Mutations in a minibinder against an ISAs1 family transposase

The target is an ISAs1 family transposase from Enterobacteriaceae.

Target sequence: MELKKLMEHISIIPDYRQTWKVEHKLSDILLLTICAVISGAEGWEDIEDFGETHLDFLKQYSDFENGIPVHDTIARVVSCISPAKFHECFINLMRDCHSSDDKDV

Starting binder sequence: QRFFNRRNAEFLLLRLELLVSMAAAEGGFSDEDLEVFERLVEQAMRKLGMSYDEALDFFERLDPEVVRAFRRWRRRQ

In silico complex, binder last:
């Protein structure tokens, strides 16, 4: 999987959370979520566990300044993202990559 | 309708959205995609207590095309 290209597409998604300094960047949460689900996560707690287990890997591609969010935060943030924006991100990633690596989700 | 069930529903819709996005990027639903969708239907039945038809209706609200493709695929099995 070409995570650097994935991050380019994730980074253009506007953070719908206004006005506050949020503890976890939207791009961090989306990278974590996509990697975890592709790797077989079956629930929000599995995404948190994946992040804690693979933090050093994830930090190669994004900041994770405040570590891994708790699963309720992940669920709340991801559930508020427009499905159309998620779809656009994946279409653009697939168009850029050519490759079918790690698509067995 | 507990928070746990809502979180399970939200997770299954996320899984469906990623499946649909990958299929669209690859030009349609492969047999592998439809096998993954069958697993999502089974998870909805287990985690949300849905009947088979209720699970299909639940996912159809997000993407009617995957349910149509799945029904065609099932008839050929």
């Amino acid at each position: 999987m070409e995570l650097k290209k994935l991050m380019e597409h994730i980074s253009i998604i506007p953070d719908y959370r206004q006005t506050w300094k949020v503890e976890h960047k939207l791009s961090d949460i989306l990278l974590l979520t996509i990697c975890a689900v592709i790797s077989g996560a079956e629930g929000w707690e599995d995404i948190e566990d994946f992040g804690e287990t693979h933090l050093d890997f994830l930090k190669q591609y994004s900041d994770f300044e405040n570590g891994i969010p708790v699963h309720d935060t992940i669920a709340r943030v991801v559930s508020c993202i427009s499905p159309a924006k998620f779809h656009e991100c994946f279409i653009n990633l697939m168009r850029d990559c050519h490759s079918s690596d790690d698509k067995d989700v | 309708q507990r928070f746990f069930n809502r979180r399970n529903a939200e997770f299954l819709l996320l899984r469906l959205e990623l499946l649909v996005s990958m299929a669209a990027a690859e030009g349609g639903f492969s047999d592998e995609d439809l096998e993954v969708f069958e697993r999502l239907v089974e998870q909805a039945m287990r985690k949300l207590g849905m009947s088979y038809d209720e699970a299909l209706d639940f996912f159809e609200r997000l993407d009617p095309e995957v349910v149509r493709a799945f029904r065609r695929w099932r008839r050929r099995q």

All structures here are computed models, and every effect on binding is a prediction drawn from them rather than a measurement.

1. The A24Q variant is predicted to leave the binder about as able to bind the target as before. Ala24, on the binder's first helix, only grazes target Ile91, whereas the longer glutamine reaches target His87 and forms a hydrogen bond. That bond may do little more than replace bonds to water. The starting design remains the current lead.

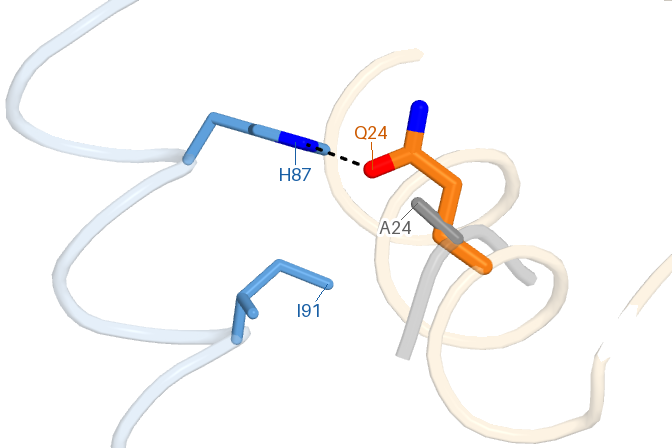
A24Q beside target His87 and Ile91, with the old side chain in gray, the new one in orange and target residues in blue. Dashes in these pictures mark polar contacts in a single prediction; some don't hold up in repeat predictions, and the text doesn't count them.

2. Predicted binding after R15Y/A25I is greatly reduced. In the current lead's first helix, Arg15 brushes target Val37 and Ala41, and Ala25 rests against target Met94. The candidate cannot be placed reliably on the target, so its new contacts are unknown. A rigid ring replacing a flexible, charged chain could be responsible, as could a branched side chain crowding the space of an alanine.

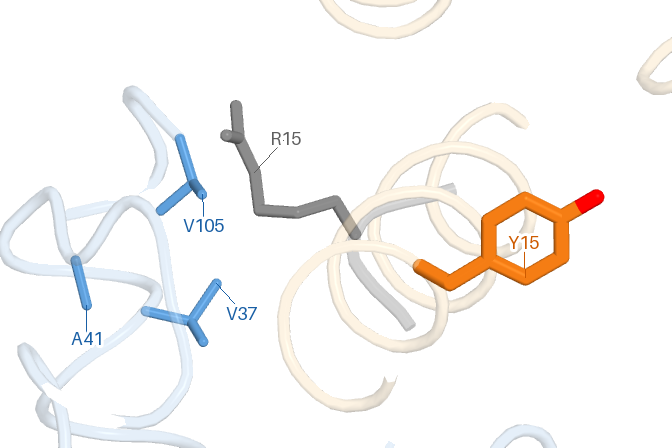
R15Y, with the variant laid onto the earlier design's pose, near target Val37, Ala41 and Val105.

3. Owing to F11L/Q43E, the complex is expected to weaken. Binder Phe11, in the first helix, lies against target Val37, Trp44 and Ile47 and the loop from Ala41 to Gly43. Binder Gln43, in the second helix, just reaches target Glu42. No dependable bound arrangement emerges for the candidate. Leucine may cover less surface than the ring, and the new glutamate may repel target Glu42, but the effects cannot be separated.

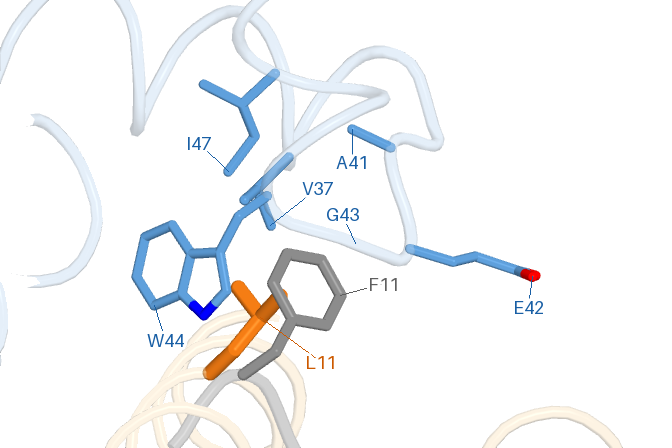
F11L among target Val37, Ala41, Glu42, Gly43, Trp44 and Ile47.

4. With F11Y/A24G, predicted binding goes down. Tyrosine adds a hydroxyl to the binder ring that faces the target loop, while glycine removes the methyl group that skims target Ile91. The candidate's position on the target is uncertain, so contacts offer no explanation. Burying a hydroxyl can be costly, and glycine tends to loosen a helix; either could matter here.

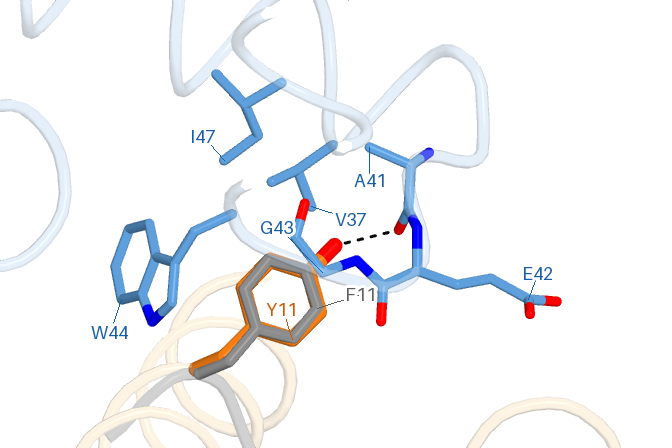
F11Y beside target Val37, Trp44, Ile47 and the Ala41 to Gly43 loop.

5. The F11Y/E26A variant is expected to bind about as well as the current lead. Binder Tyr11 lies against target Glu42, Gly43 and Trp44, and both it and binder Arg15 hydrogen-bond to the backbone of target Ala41. Binder Arg7 loses its packing with target Trp44, as does binder Ala25 with target Met94, so gains and losses may cancel. Binder position 26 makes no lasting contact in either form. Tyrosine thus seems tolerated, which casts suspicion on the glycine in candidate 4. Neither mutation is kept.

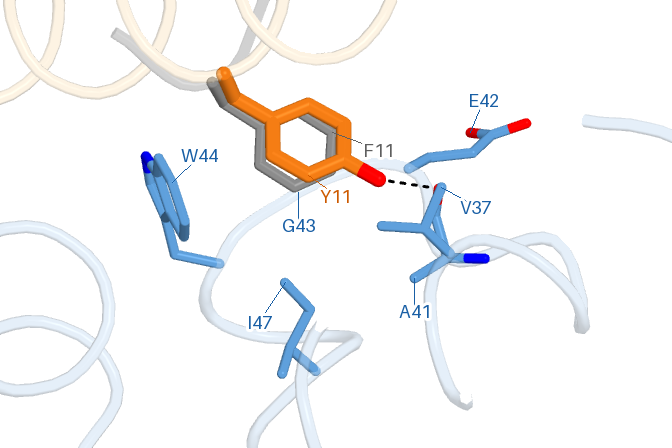
F11Y with target Ala41, Glu42, Gly43 and Trp44, along with Val37 and Ile47.

6. Predicted binding after E17R/D63E is improved. Binder position 17, in the first helix, leans on target Pro83 as either glutamate or arginine, and position 63, in a binder loop, has no persistent target contact before or after. The contacts therefore do not explain the gain. Reversing the charge at 17 is the larger chemical change, but neither mutation is tested alone. Both are carried forward in what is now the current lead.

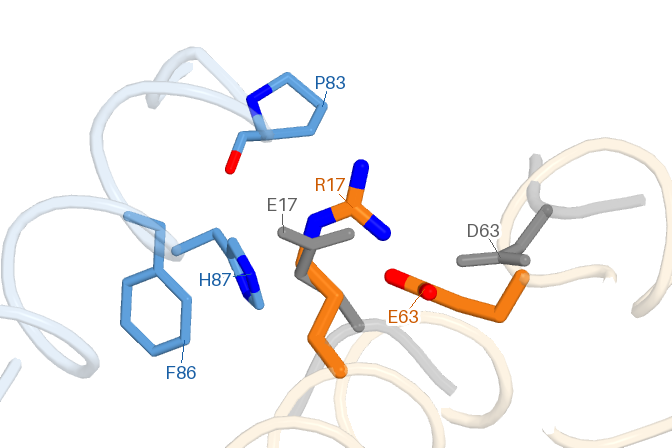
E17R/D63E with target Pro83, Phe86 and His87.

7. Owing to F11Y/K47R, the modelled complex strengthens. Binder Tyr11 keeps the ring's packing against target Val37, Glu42, Gly43, Trp44 and Ile47 and hydrogen-bonds to the backbone of target Ala41. In the binder's second helix, Arg47 gives up the bond that lysine made to the backbone of target Glu42. Elsewhere, binder Arg17 gains bonds to the backbone of target Val78 and Ile81 and settles against target Phe86, while binder Leu14 and Ala25 lose their packing with target Val78 and Met94, respectively. The new bonds may outweigh these losses, although tyrosine brought no net gain in candidate 5 and cannot take sole credit. Both mutations join the current lead.

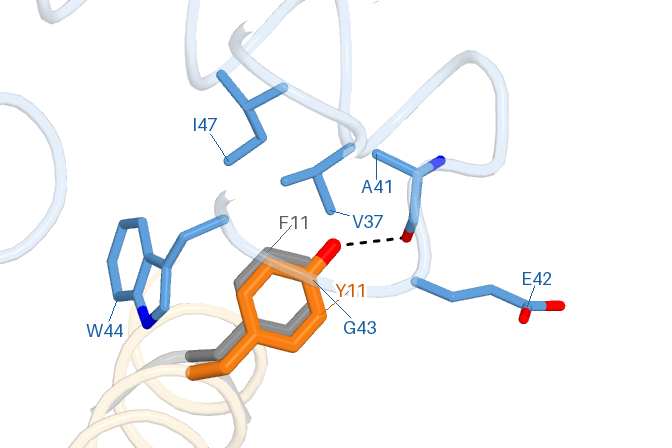
F11Y alongside the target's Ala41 to Gly43 loop and its Val37, Trp44 and Ile47.

8. With A25G, predicted binding goes down sharply. Binder position 25 makes only glancing contact with target Ile91 as either alanine or glycine, so the contacts do not account for the drop. A plausible cause lies within the binder: glycine's flexible backbone may destabilize the end of the helix that carries most of the interface.

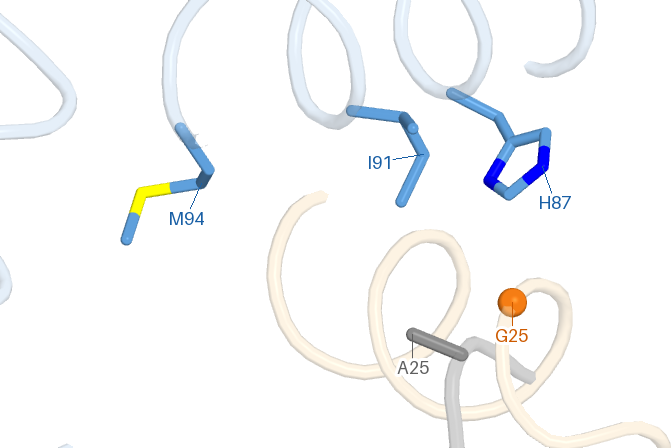
A25G near target His87, Ile91 and Met94.

9. The S21D variant is predicted to leave the binder far less able to bind. Ser21, on the binder's first helix, hydrogen-bonds to target His87 and fits against both that residue and target Phe90. With aspartate, no reliable binding mode is found. The site probably suits a small, neutral hydroxyl, whereas a carboxylate would be costly to strip of water beside an aromatic ring.

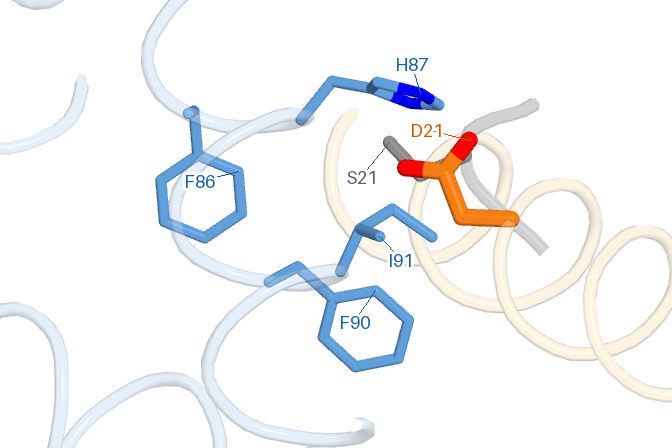
S21D among target Phe86, His87, Phe90 and Ile91.

10. Computed binding after M22N/A24Q is reduced. Binder Asn22 still meets target Phe90, as methionine did, and binder Gln24 turns a faint contact with target His87 into packing and a hydrogen bond. Since A24Q alone made little difference in the starting design, M22N is the likelier cause. A short polar amide presumably makes a poorer partner for the ring than a long nonpolar chain, even though the contact survives.

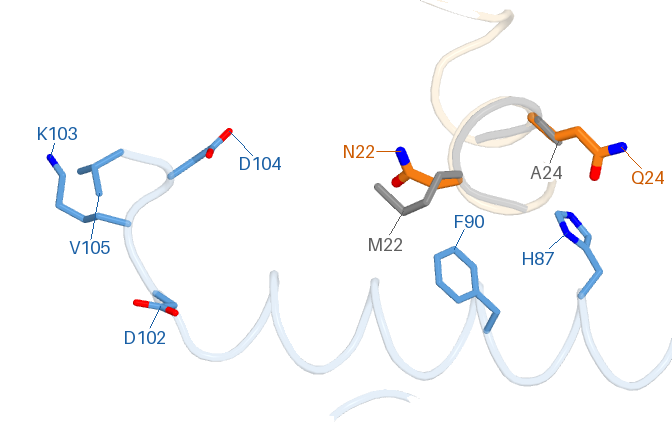
M22N/A24Q with target His87, Phe90 and the stretch from Asp102 to Val105.

11. Owing to E10M/L18Y, the complex is predicted to weaken greatly. In the current lead's first helix, Glu10 lies against target Trp44 and Ser79, and Leu18 sits in a hydrophobic patch of target Ile34, Val37, Phe86 and Phe90. The candidate has no trustworthy placement. Tyrosine may be too large and too polar at its tip for that patch, though losing the glutamate could also contribute.

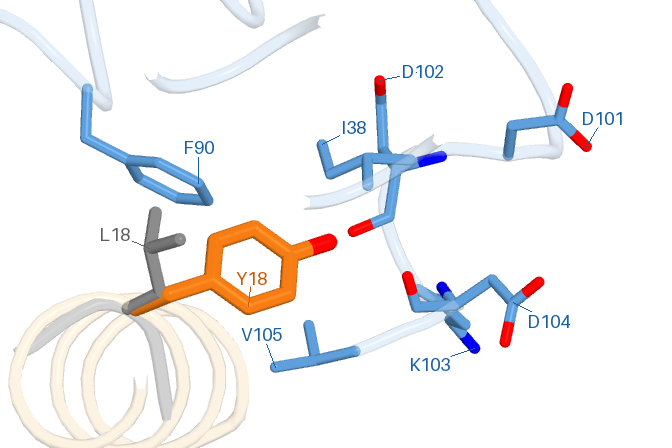
L18Y, with the variant superposed on the earlier design's pose, near target Ile38, Phe90 and Asp101 to Val105.

12. With R17Q/A24Q, binding is expected to go down. Binder Arg17 bonds to the backbone of target Val78 and Ile81 and lies against target Phe86; glutamine instead contacts target Pro83 and bonds to its backbone. Binder Gln24 again bonds to target His87. Given candidate 1, the loss more likely comes from position 17, where arginine's reach and multiple hydrogen-bond donors seem well matched to the target's backbone carbonyls.

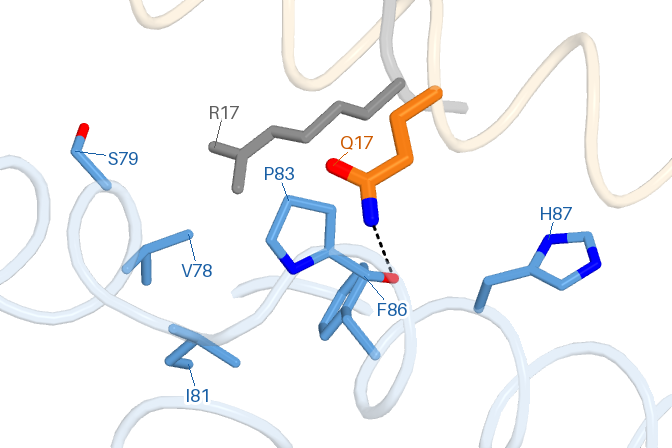
R17Q with target Val78, Ser79, Ile81, Pro83, Phe86 and His87.

13. The E10Q/L18Y variant is predicted to be far less able to bind. Glutamine preserves the shape of binder Glu10 beside target Trp44 and Ser79 while removing its charge, and tyrosine again replaces the leucine in the hydrophobic patch. The bound arrangement is unresolved. The tyrosine shared with candidate 11 is the natural suspect, but both candidates also lose the charge at position 10, so it is not isolated.

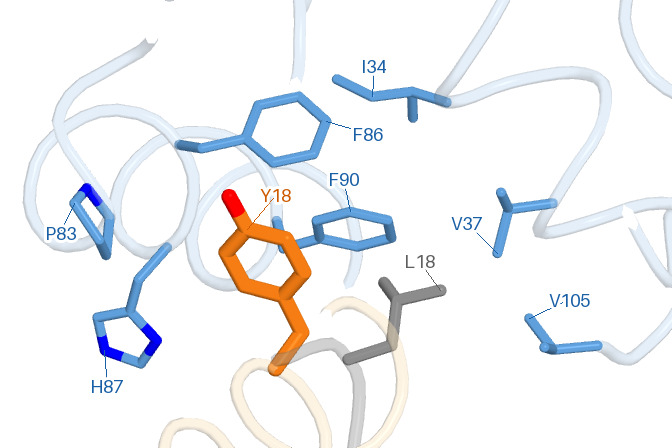
L18Y with target residues including Ile34, Val37, Phe86 and Phe90.

14. Modelled binding after A25E/V36A is reduced. Where binder Ala25 only skims target Ile91, glutamate lies against target Met94. Position 36, in the binder's second helix, has no stable target contact either way. Farther off, binder Leu14 loses its packing with target Thr33, and binder Arg17 its bonds to the backbone of target Val78 and Ile81. Either mutation might alter how the first helix sits, costing more than the new contact provides.

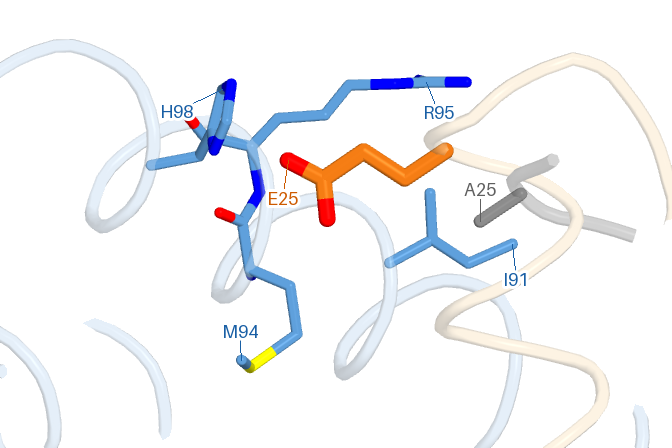
A25E near target Ile91, Met94, Arg95 and His98.

15. Owing to L62D, the complex is expected to strengthen. Position 62, in the binder's third helix, hardly reaches target Pro83 as either leucine or aspartate, so the benefit appears indirect. Binder Val20 and Glu63 now rest against target His87, and Glu63 also hydrogen-bonds to it, while binder Arg17 loses its bond to the backbone of target Val78. Aspartate may reshape the end of the helix so that the following loop presents Glu63 to the histidine. The mutation is kept in the current lead.

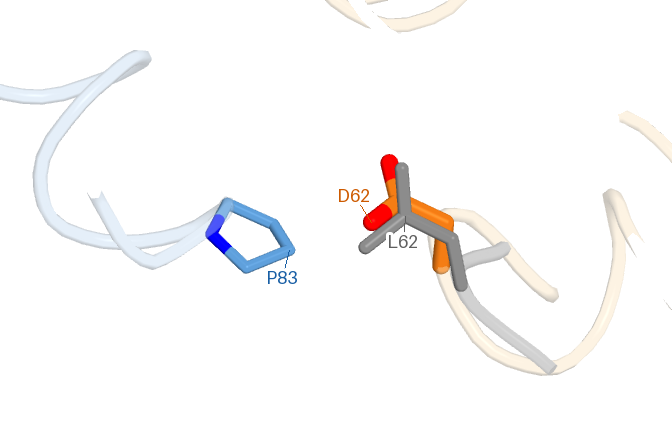
L62D beside target Pro83.

16. With L14Y/D62Y, predicted binding falls steeply. Leu14, in the binder's first helix, nestles among target Thr33, Val37, Trp44 and Phe86. Tyrosine instead meets target Val78, Ser79, Pro83 and Phe86 and bonds to the backbone of target Ile81, while binder Tyr62 loses the aspartate's faint contact with target Pro83. The whole binder shifts: its Tyr11 leaves target Ile47, its Arg17 loses the bond to target Ile81, and its Val20 leaves target His87. The larger ring at 14 may displace the helix, although removing the favorable Asp62 may also contribute.

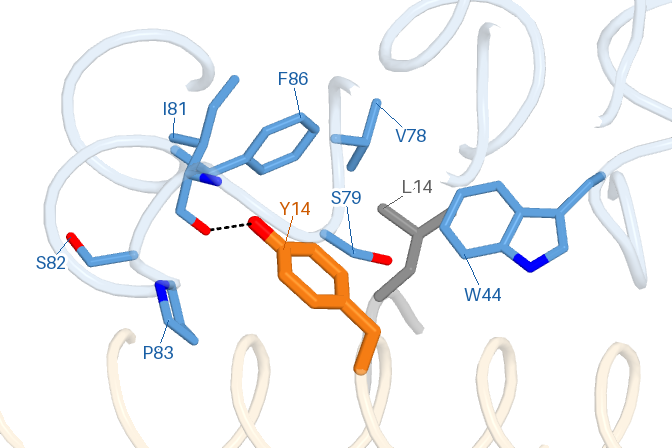
L14Y among target Trp44, Val78, Ser79, Ile81, Ser82, Pro83 and Phe86.

17. The L18D variant is expected to leave the binder far less able to bind. In the current lead, Leu18 fits against target Ile34, Val37 and Phe90, and with aspartate there is no convincing placement. This single mutation isolates position 18. The likely explanation is that a short, charged side chain both underfills the nonpolar patch and finds no partner there for its charge.

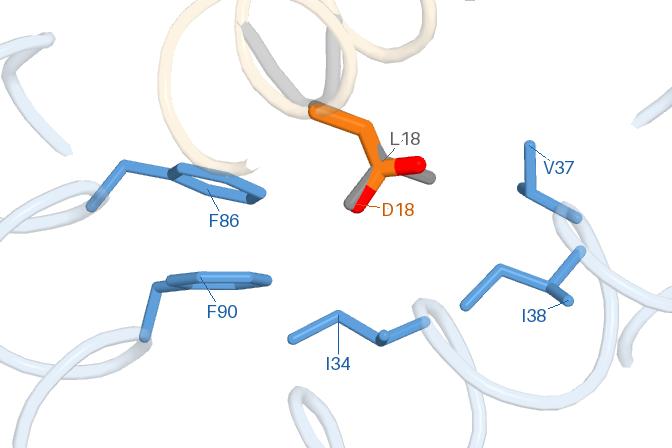
L18D, with the variant overlaid on the earlier design's pose, among target Ile34, Val37, Ile38, Phe86 and Phe90.

The best design overall is candidate 15, which carries F11Y/E17R/K47R/L62D/D63E. It is predicted to bind far better than the starting design, and its interface is modelled with confidence.

Final binder sequence: QRFFNRRNAEYLLLRLRLLVSMAAAEGGFSDEDLEVFERLVEQAMRRLGMSYDEALDFFERDEPEVVRAFRRWRRRQ

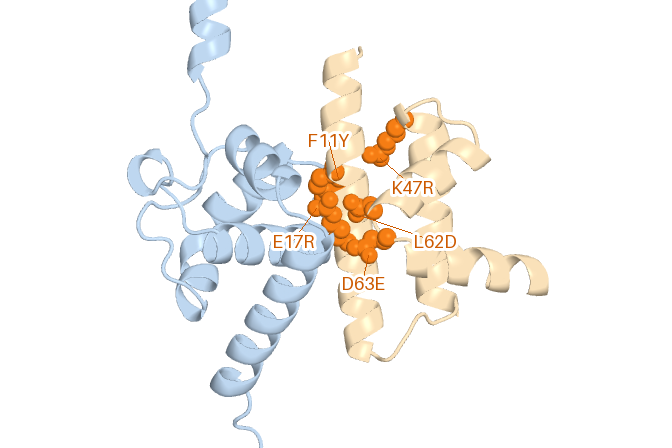
The whole final complex, with the target in pale blue, the binder in pale orange and the side chains that differ from the start as orange spheres.

For this target, the predictions favor a binder helix with a nonpolar center: Leu14 against target Thr33, Val37, Trp44 and Phe86, Leu18 against target Ile34, Val37 and Phe90, and Met22 against target Phe90. They favor an aromatic ring at binder position 11, where tyrosine can also bond to the backbone of target Ala41.

Polar contacts surround that center. The favored choices are a long hydrogen-bond donor, arginine, at binder position 17 for the backbone of target Ile81, and a small, neutral serine at 21 for target His87. With aspartate at binder position 62, the binder's Val20 and Glu63 also engage that histidine. Binder Arg7, never varied, contacts target Trp44 and Ala75 and forms a salt bridge with target Asp72, while binder Glu10 rests against target Ser79.

The predictions argue against aspartate at binder positions 18 or 21 and glycine at 25. Less certainly, because the mutations came in pairs, they disfavor tyrosine at 14 or 18, leucine at 11, glutamine at 17 and asparagine at 22. An added hydrogen bond, such as that from binder Gln24, is not by itself enough to improve predicted binding.